Design review of a minibinder against riboflavin synthase

The target is bacterial riboflavin synthase, or possibly one domain of it: MFTGIIEDLGIVKKITNTELSVSTKLNNIKIGESIAVNGVCLTVTSYRSQVISFDLSEETLKKTNLGELKPRDEVNLERAIKVGERLGGHFLTGHIEGVGKILSIKAENETKIFEFSISEEIAKYLVSKGSIAVDGISLTIVSVNQSPITNYQSPTFTVAVIPYTLENTTLGFKKVSDSVNLEPDILAKYMESFIQTKKTKKEITLDFLKKTGYL

The starting design was: SERLERLYRAMSRRERRALARLLAMRARASGGEARAIDRAIEDLLERVLARMDRADETGDYSPFRDDLQ

Predicted starting complex, target first:
């Protein structure tokens, strides 16, 4: 499992339909270890001369932005947490739920506000001040904009990205229209599933509060 | 999503961290350990829902102010 705190910006050396190789400053890497590459959990097949190799599946290439990588591209790297370590960000599985697109990047003093398009399926798990991983980076959601069904526009969300994150991750050089891997907070996913199995009394109470004008 | 937002915010920071730890343990668990962790997760969420039910019935949301503001 991962935390969404990026340890290194790796450089792609080779990518094929079956293999990814990345140079890194990370040390003490072992064959069979899990490393998140732009938030995608991959297994190390070799490590030699500061180059890590991973096997890729066709599904991974199709369902993540790893299929868009080229030699010299930079990627976010994070090693899996060892047993007993504390979380620096939030809990991440490294299983990407979908790919978003950057719609806008607006400077706000030293921070940048990123807006992303997302699917309806991902949007249902997003809440303001909740967490999401973007290319494996743990970020706090500022706002979620749900599109009306009749509008045909994709839902969006925004994050505020501080200078440290811009300097130490791929977000520092991403541009409008670039793809990002998205992993919703597993906490939100689990709570949504739980709500669906326990929905009753609260729905009735909410309707009462709306009728009385409290909501 | 409105109900999800209410549940997410109704949990204290301590409860959110506890749930995150249980989910992390669950990801590595199997058999009887996995079932025990699943029960612990369900018990935690049921307590939060019960607390939300009481707040809705009484109109007193003061127990949730630390995480709602």
């Amino acid at each position: 499992m991962f935390t969404g705190i990026i340890e290194d910006l790796g450089i792609v050396k080779k990518i094929t339909n079956t293999e990814l190789s990345v140079s890194t400053k990370l040390n003490n890497i072992k064959i069979g270890e899990s490393i998140a590459v732009n938030g995608v959990c991959l297994t190390v097949t070799s490590y030699r001369s500061q180059v890590i190799s991973f096997d890729l599946s066709e599904e991974t290439l199709k369902k993540t932005n790893l299929g868009e990588l080229k030699p010299r591209d930079e990627v976010n790297l994070e090693r899996a947490i060892k047993v007993g370590e504390r979380l620096g960000g939030h809990f991440l599985t490294g299983h990407i739920e979908g790919v978003g697109k950057i719609l806008s990047i607006k400077a706000e003093n030293e921070t940048k506000i990123f807006e992303f398009s997302i699917s309806e399926e991902i949007a249902k798990y997003l809440v303001s001040k909740g967490s999401i991983a973007v290319d494996g980076i743990s970020l706090t959601i500022v706002s979620v904009n749900q599109s009306p069904i009749t509008n045909y526009q994709s839902p969006t969300f925004t994050v505020a990205v501080i200078p440290y994150t811009l300097e130490n991750t791929t977000l520092g050089f991403k541009k409008v229209s670039d793809s990002v891997n998205l992993e919703p907070d597993i906490l939100a996913k689990y709570m949504e599933s739980f709500i669906q199995t326990k929905k009753t009394k609260k729905e009735i109470t909410l309707d009462f509060l709306k009728k009385t004008g409290y909501l | 999503s409105e109900r999800l937002e209410r549940l997410y915010r109704a949990m204290s920071r301590r409860e959110r961290r506890a749930l995150a730890r249980l989910l992390a343990m669950r990801a590595r668990a199997s058999g009887g350990e996995a079932r025990a962790i699943d029960r612990a997760i369900e018990d935690l969420l049921e307590r939060v829902l019960a607390r939300m039910d009481r707040a809705d019935e009484t109109g007193d949301y003061s127990p949730f102010r630390d995480d709602l503001q």

All structures and binding changes described here were computed, and none was measured.

The outcome of Ala24Arg/Asp56Phe in the binder was a predicted loss of binding. Ala24, in the second helix, had rested against the target's Phe91, while Asp56, in the third, had no consistent partner. A long, charged arginine may suit that aromatic surface poorly, but the variant could not be placed reliably and neither substitution was tested alone. The starting sequence remained the working design.

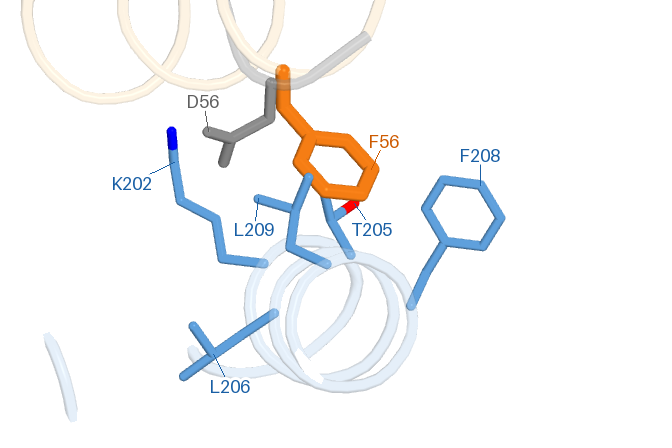
Asp56Phe laid onto the earlier pose near the target's Phe208 and Leu209, with the old side chain gray, the new one orange and target residues blue. The close-ups each come from a single predicted structure, whose polar contacts are dashed; only those that persist from model to model count as bonds in the text.

With Leu23Ile/Leu45Val, the working design was roughly matched in predicted binding. Both leucines had touched the target's Tyr190, and Leu45 also reached Phe194. The replacements kept these positions hydrophobic, which may explain the tolerance, although their placement was uncertain. The pair was not kept.

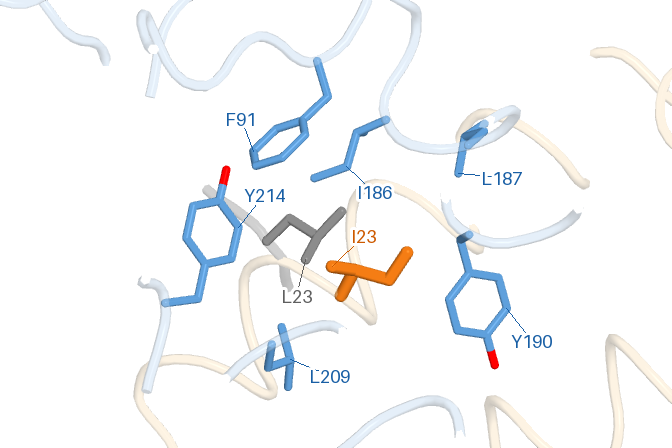
Leu23Ile near the target's Phe91, Ile186, Leu187 and Tyr190.

For Arg21Trp/Leu49Gln, predicted binding moved downward. Arg21 had sat near the like-charged Arg86 of the target, and Leu49 against Phe194. Any relief of repulsion may have been outweighed by putting a polar amide beside that ring, but no dependable pose was available to show it. Both substitutions were dropped.

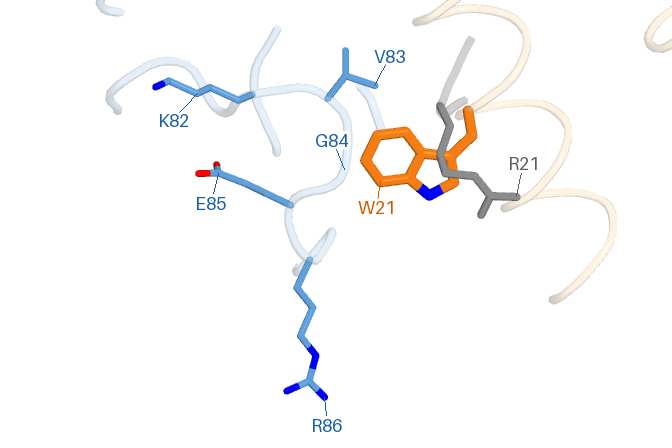
Arg21Trp near the target's Val83, Glu85 and Arg86.

Glu5Tyr/Leu23Trp brought a predicted loss of binding and was set aside. Glu5, in the first helix, had contacted the target's Val127, and Leu23 had met Tyr190. The new rings could not be located with confidence. Crowding at position 23, where isoleucine had been tolerated, was one possible cause, though the tyrosine could equally have been responsible.

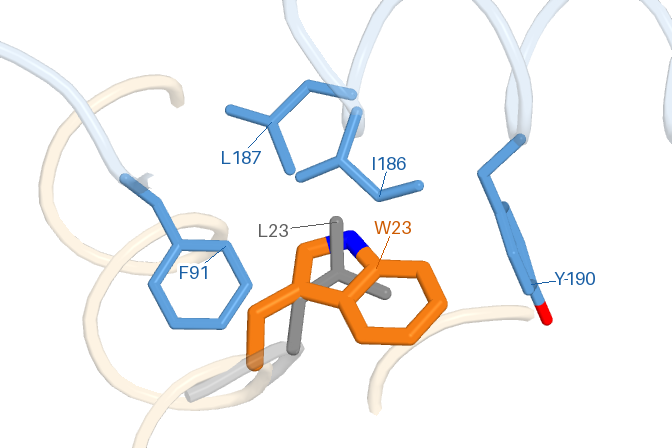
Leu23Trp near the target's Phe91, Ile186, Leu187 and Tyr190.

Leu49Tyr outperformed the working design in predicted binding. The leucine, in the third helix, had touched only the target's Phe194. Tyrosine kept that contact and added Lys198 as the binder shifted its pose. Its broader ring probably covered both the phenylalanine and the hydrocarbon stem of the lysine. This variant became the working design.

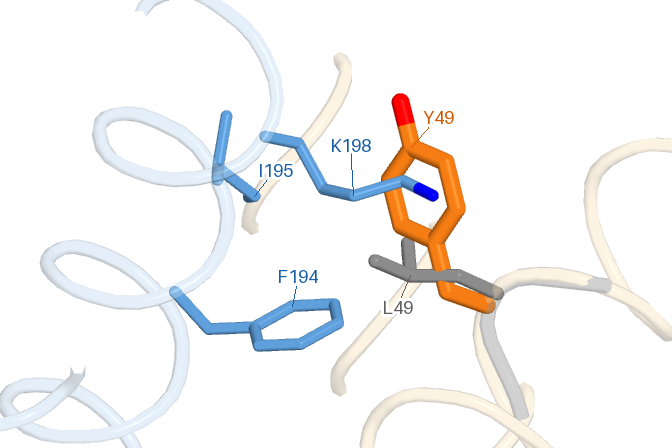
Leu49Tyr beside the target's Phe194, Ile195 and Lys198, with the old binder laid onto the new pose.

With Glu42Arg, predicted binding fell sharply. Glu42, in the third helix, had only grazed the target's Phe194, and the variant had no reliable placement. So marginal a contact did not explain so large a loss from the charge reversal, which was not kept.

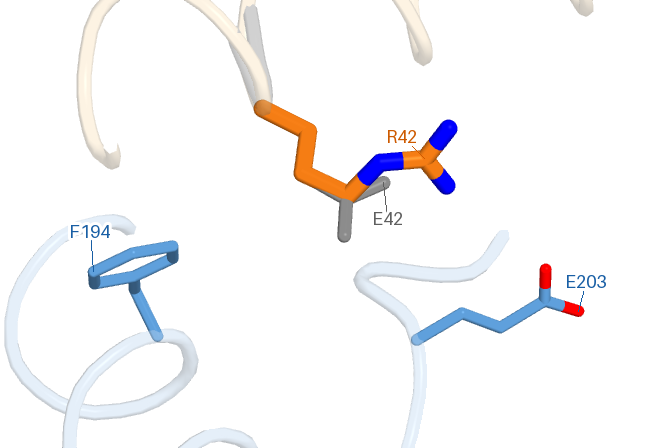
Glu42Arg laid onto the earlier pose near the target's Phe194 and Glu203.

The outcome of Tyr8Trp/Glu42Arg was a large predicted loss of binding. Tyr8, in the first helix, had lain against the target's Val127, Gly130, Ala188 and Met191 and formed a hydrogen bond with Asp185. The new contacts were uncertain. Since Glu42Arg had produced a large loss by itself, the result said little about tryptophan. The pair was discarded.

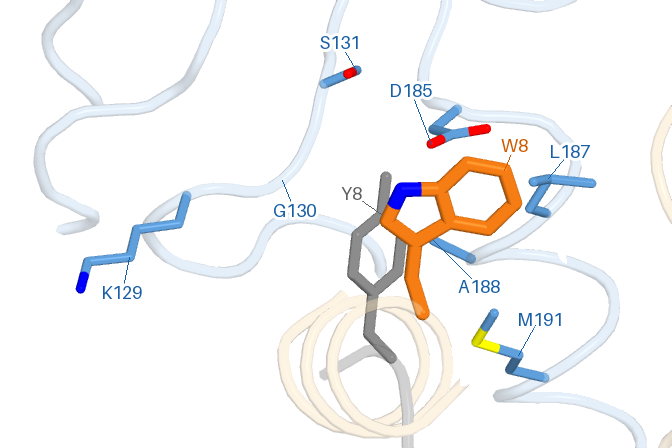
Tyr8Trp laid onto the earlier pose near the target's Gly130, Asp185, Leu187 and Met191.

Leu4Val/Arg16Leu left the working design far ahead in predicted binding, and it stayed in place. Leu4 had nestled among the target's Tyr125, Val127, Ala188, Met191, Glu192 and Ile195, while Arg16, in the second helix, had leaned on Leu187. The shorter valine may have underfilled its site, but without a trustworthy pose or separate variants the loss could not be assigned to it.

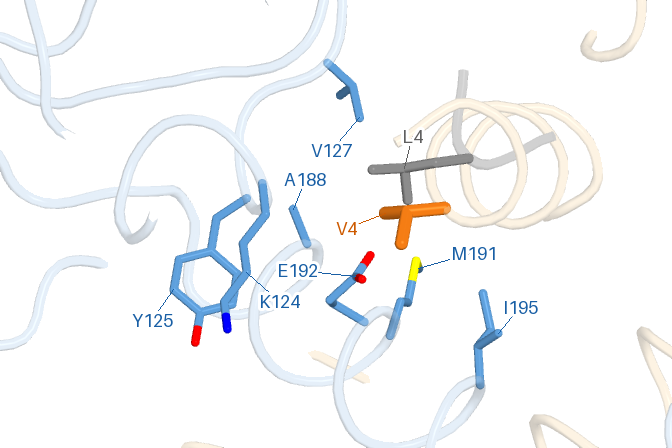
Leu4Val near the target's Tyr125, Val127, Ala188, Met191 and Ile195.

For Arg28Ser, predicted binding stayed about level. Arg28, in the second helix, had touched the target's Val83, and the short serine found no lasting partner. That contact therefore seemed to contribute little. Arginine was retained.

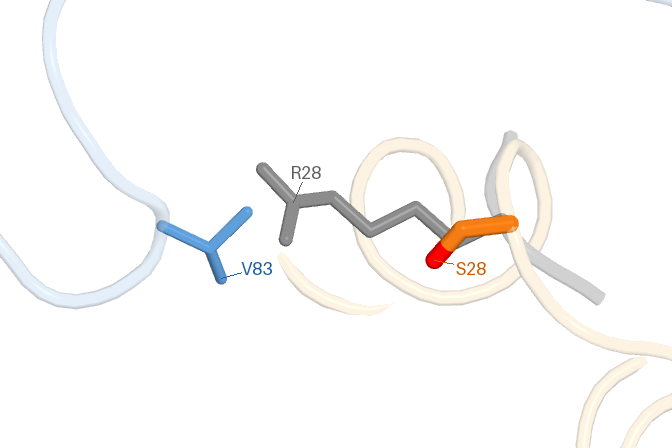
Arg28Ser near the target's Val83.

Ala20Arg/Ile41Tyr produced no real change in predicted binding. Ala20 had only brushed the target's Leu87, Phe91 and Leu187, whereas arginine lay against Leu187 and formed a salt bridge with Asp185. Tyr41 reached the target's Tyr190, where isoleucine had made no regular contact. However, the binder's Leu4 lost touch with Ala188 and Glu192, which may have offset these additions. The pair was not adopted.

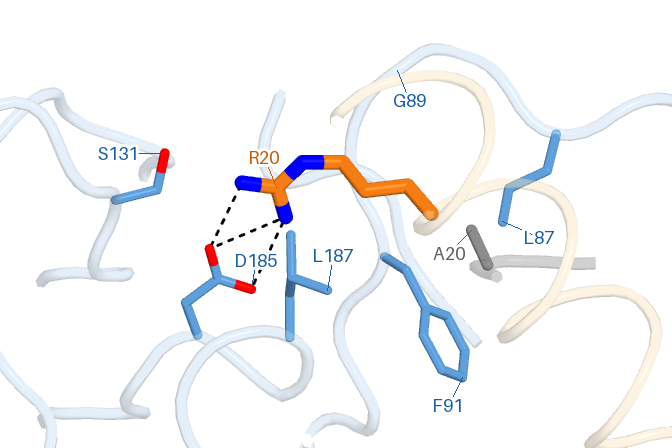
Ala20Arg near the target's Leu87, Phe91, Asp185 and Leu187.

Ala24Met/Ile41Met far outperformed the working design in predicted binding and replaced it. Ala24 had touched the target's Met1 and Phe91, and Met24 kept only Phe91, while Met41 gained a contact with Tyr190. The pose shifted, bringing the binder's Leu19 onto Tyr190 and its Leu45 onto Tyr190 and Met191. In exchange, Leu4 lost the target's Glu192 and Tyr8 lost its hydrogen bond to Asp185. The flexible methionines may have let the second and third helices settle more closely around Tyr190, though their separate contributions were unknown.

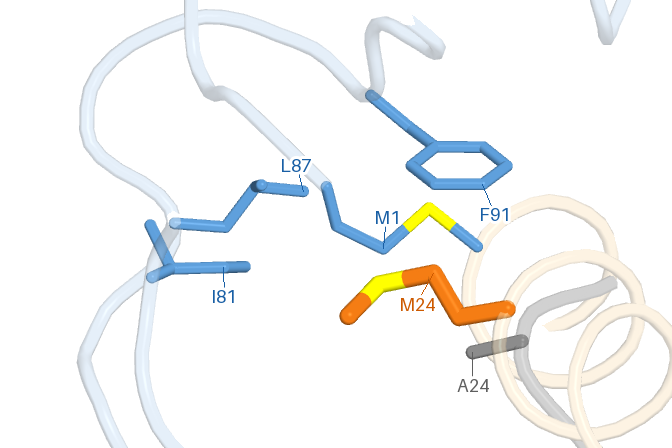
Ala24Met near the target's Met1, Ile81, Leu87 and Phe91.

With Met52Tyr, predicted binding declined. Neither side chain at this third-helix position made consistent contact with the target, and the binder's Leu4 even regained Glu192. The contacts did not account for the loss, and methionine stayed.

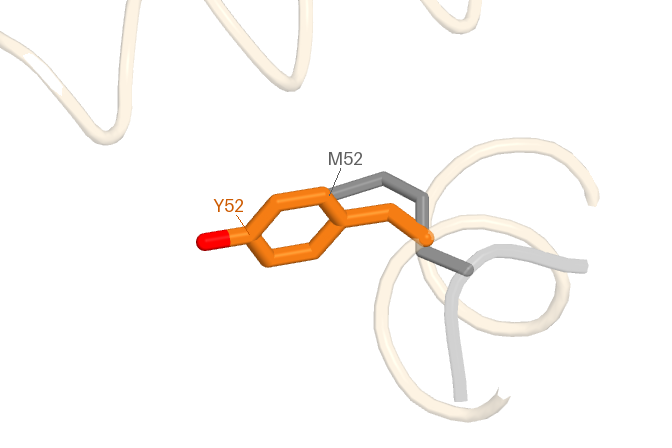
Met52Tyr, with the old binder laid onto the new pose and no target residue close enough to draw.

The outcome of Arg28Ser on the current working design was no real change in predicted binding. Arginine now only skimmed the target's Val83, and serine again had no regular partner, consistent with a peripheral position. The substitution was not kept.

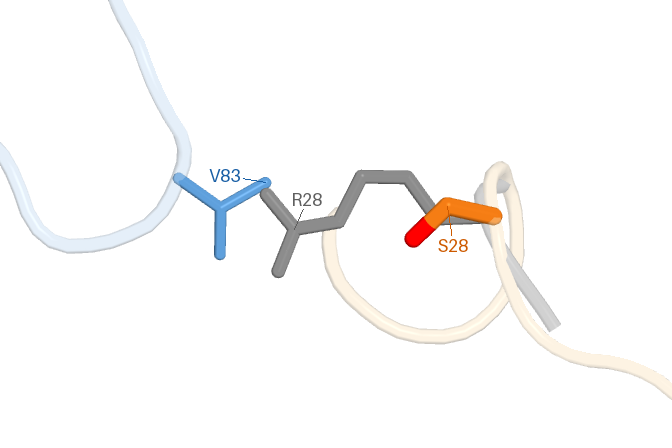
Arg28Ser on the methionine-substituted design, near the target's Val83.

With Glu42Arg, the working design was about matched in predicted binding. Glutamate and arginine alike made only glancing contact with the target's Tyr190 and Phe194. The earlier heavy penalty thus appeared to depend on the surrounding design, perhaps because the methionines had since steadied the pose. Glutamate was retained.

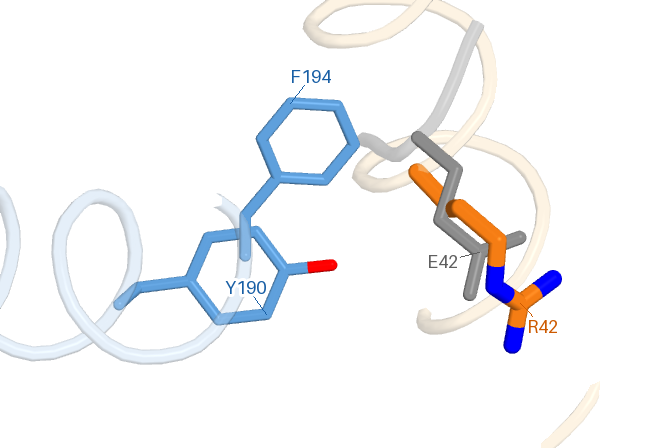
Glu42Arg near the target's Tyr190 and Phe194.

For Arg3Glu/Tyr8Trp, predicted binding moved upward. Glu3, in the first helix, touched the target's Ile195 just as arginine had. Trp8 kept the tyrosine's contacts with Val127, Gly130 and Met191 and added Leu187. The larger ring plausibly covered more hydrophobic surface, with no hydrogen bond to Asp185 left to sacrifice. Glutamate may also have suited the lysine-rich target helix, so neither substitution could take sole credit. Both were kept.

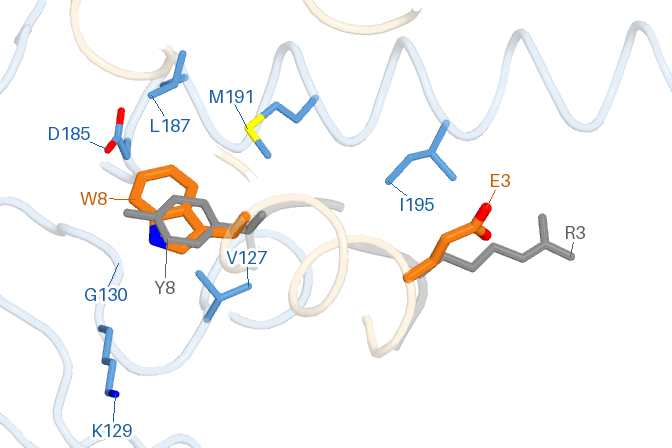
Arg3Glu/Tyr8Trp near the target's Val127, Gly130, Leu187, Met191 and Ile195.

The best design overall carried Arg3Glu/Tyr8Trp/Ala24Met/Ile41Met/Leu49Tyr. It had a confidently modelled interface and was predicted to bind far better than the start: SEELERLWRAMSRRERRALARLLMMRARASGGEARAIDRAMEDLLERVYARMDRADETGDYSPFRDDLQ

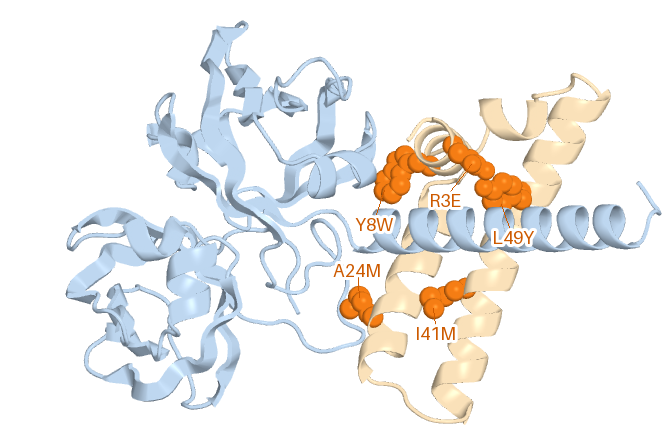
The final complex, with the target pale blue, the binder pale orange and side chains that differ from the start as orange spheres.

Overall, the predictions favored broad hydrophobic coverage of the target helix bearing Leu187, Tyr190, Met191, Phe194 and Ile195. On the binder's first helix, that meant leucines at 4 and 7 against Met191 and Ile195, and a large aromatic at 8 between Val127 and Leu187. On the other two helices, it meant Leu19, Leu23, Met41 and Leu45 around Tyr190, a flexible nonpolar side chain at 24 against Phe91, and tyrosine at 49 across Phe194 and Lys198. Tyr49 was the only gain traced to a single substitution. Polar links sat at the edges, from the binder's Ser1 to Glu192 and from its Glu46 to Lys198, and were not tested.

The predictions argued against tyrosine at 52 and, with less certainty because these came in pairs, against shortening Leu4 or introducing tryptophan at 23, arginine at 24 or glutamine at 49. Arginine at 42 was neutral at best, and position 28 mattered little. Polar contact with the target's Asp185 appeared optional, since a variant that added a salt bridge there gained nothing, while one that gave up a hydrogen bond and extended its nonpolar packing made a large predicted gain.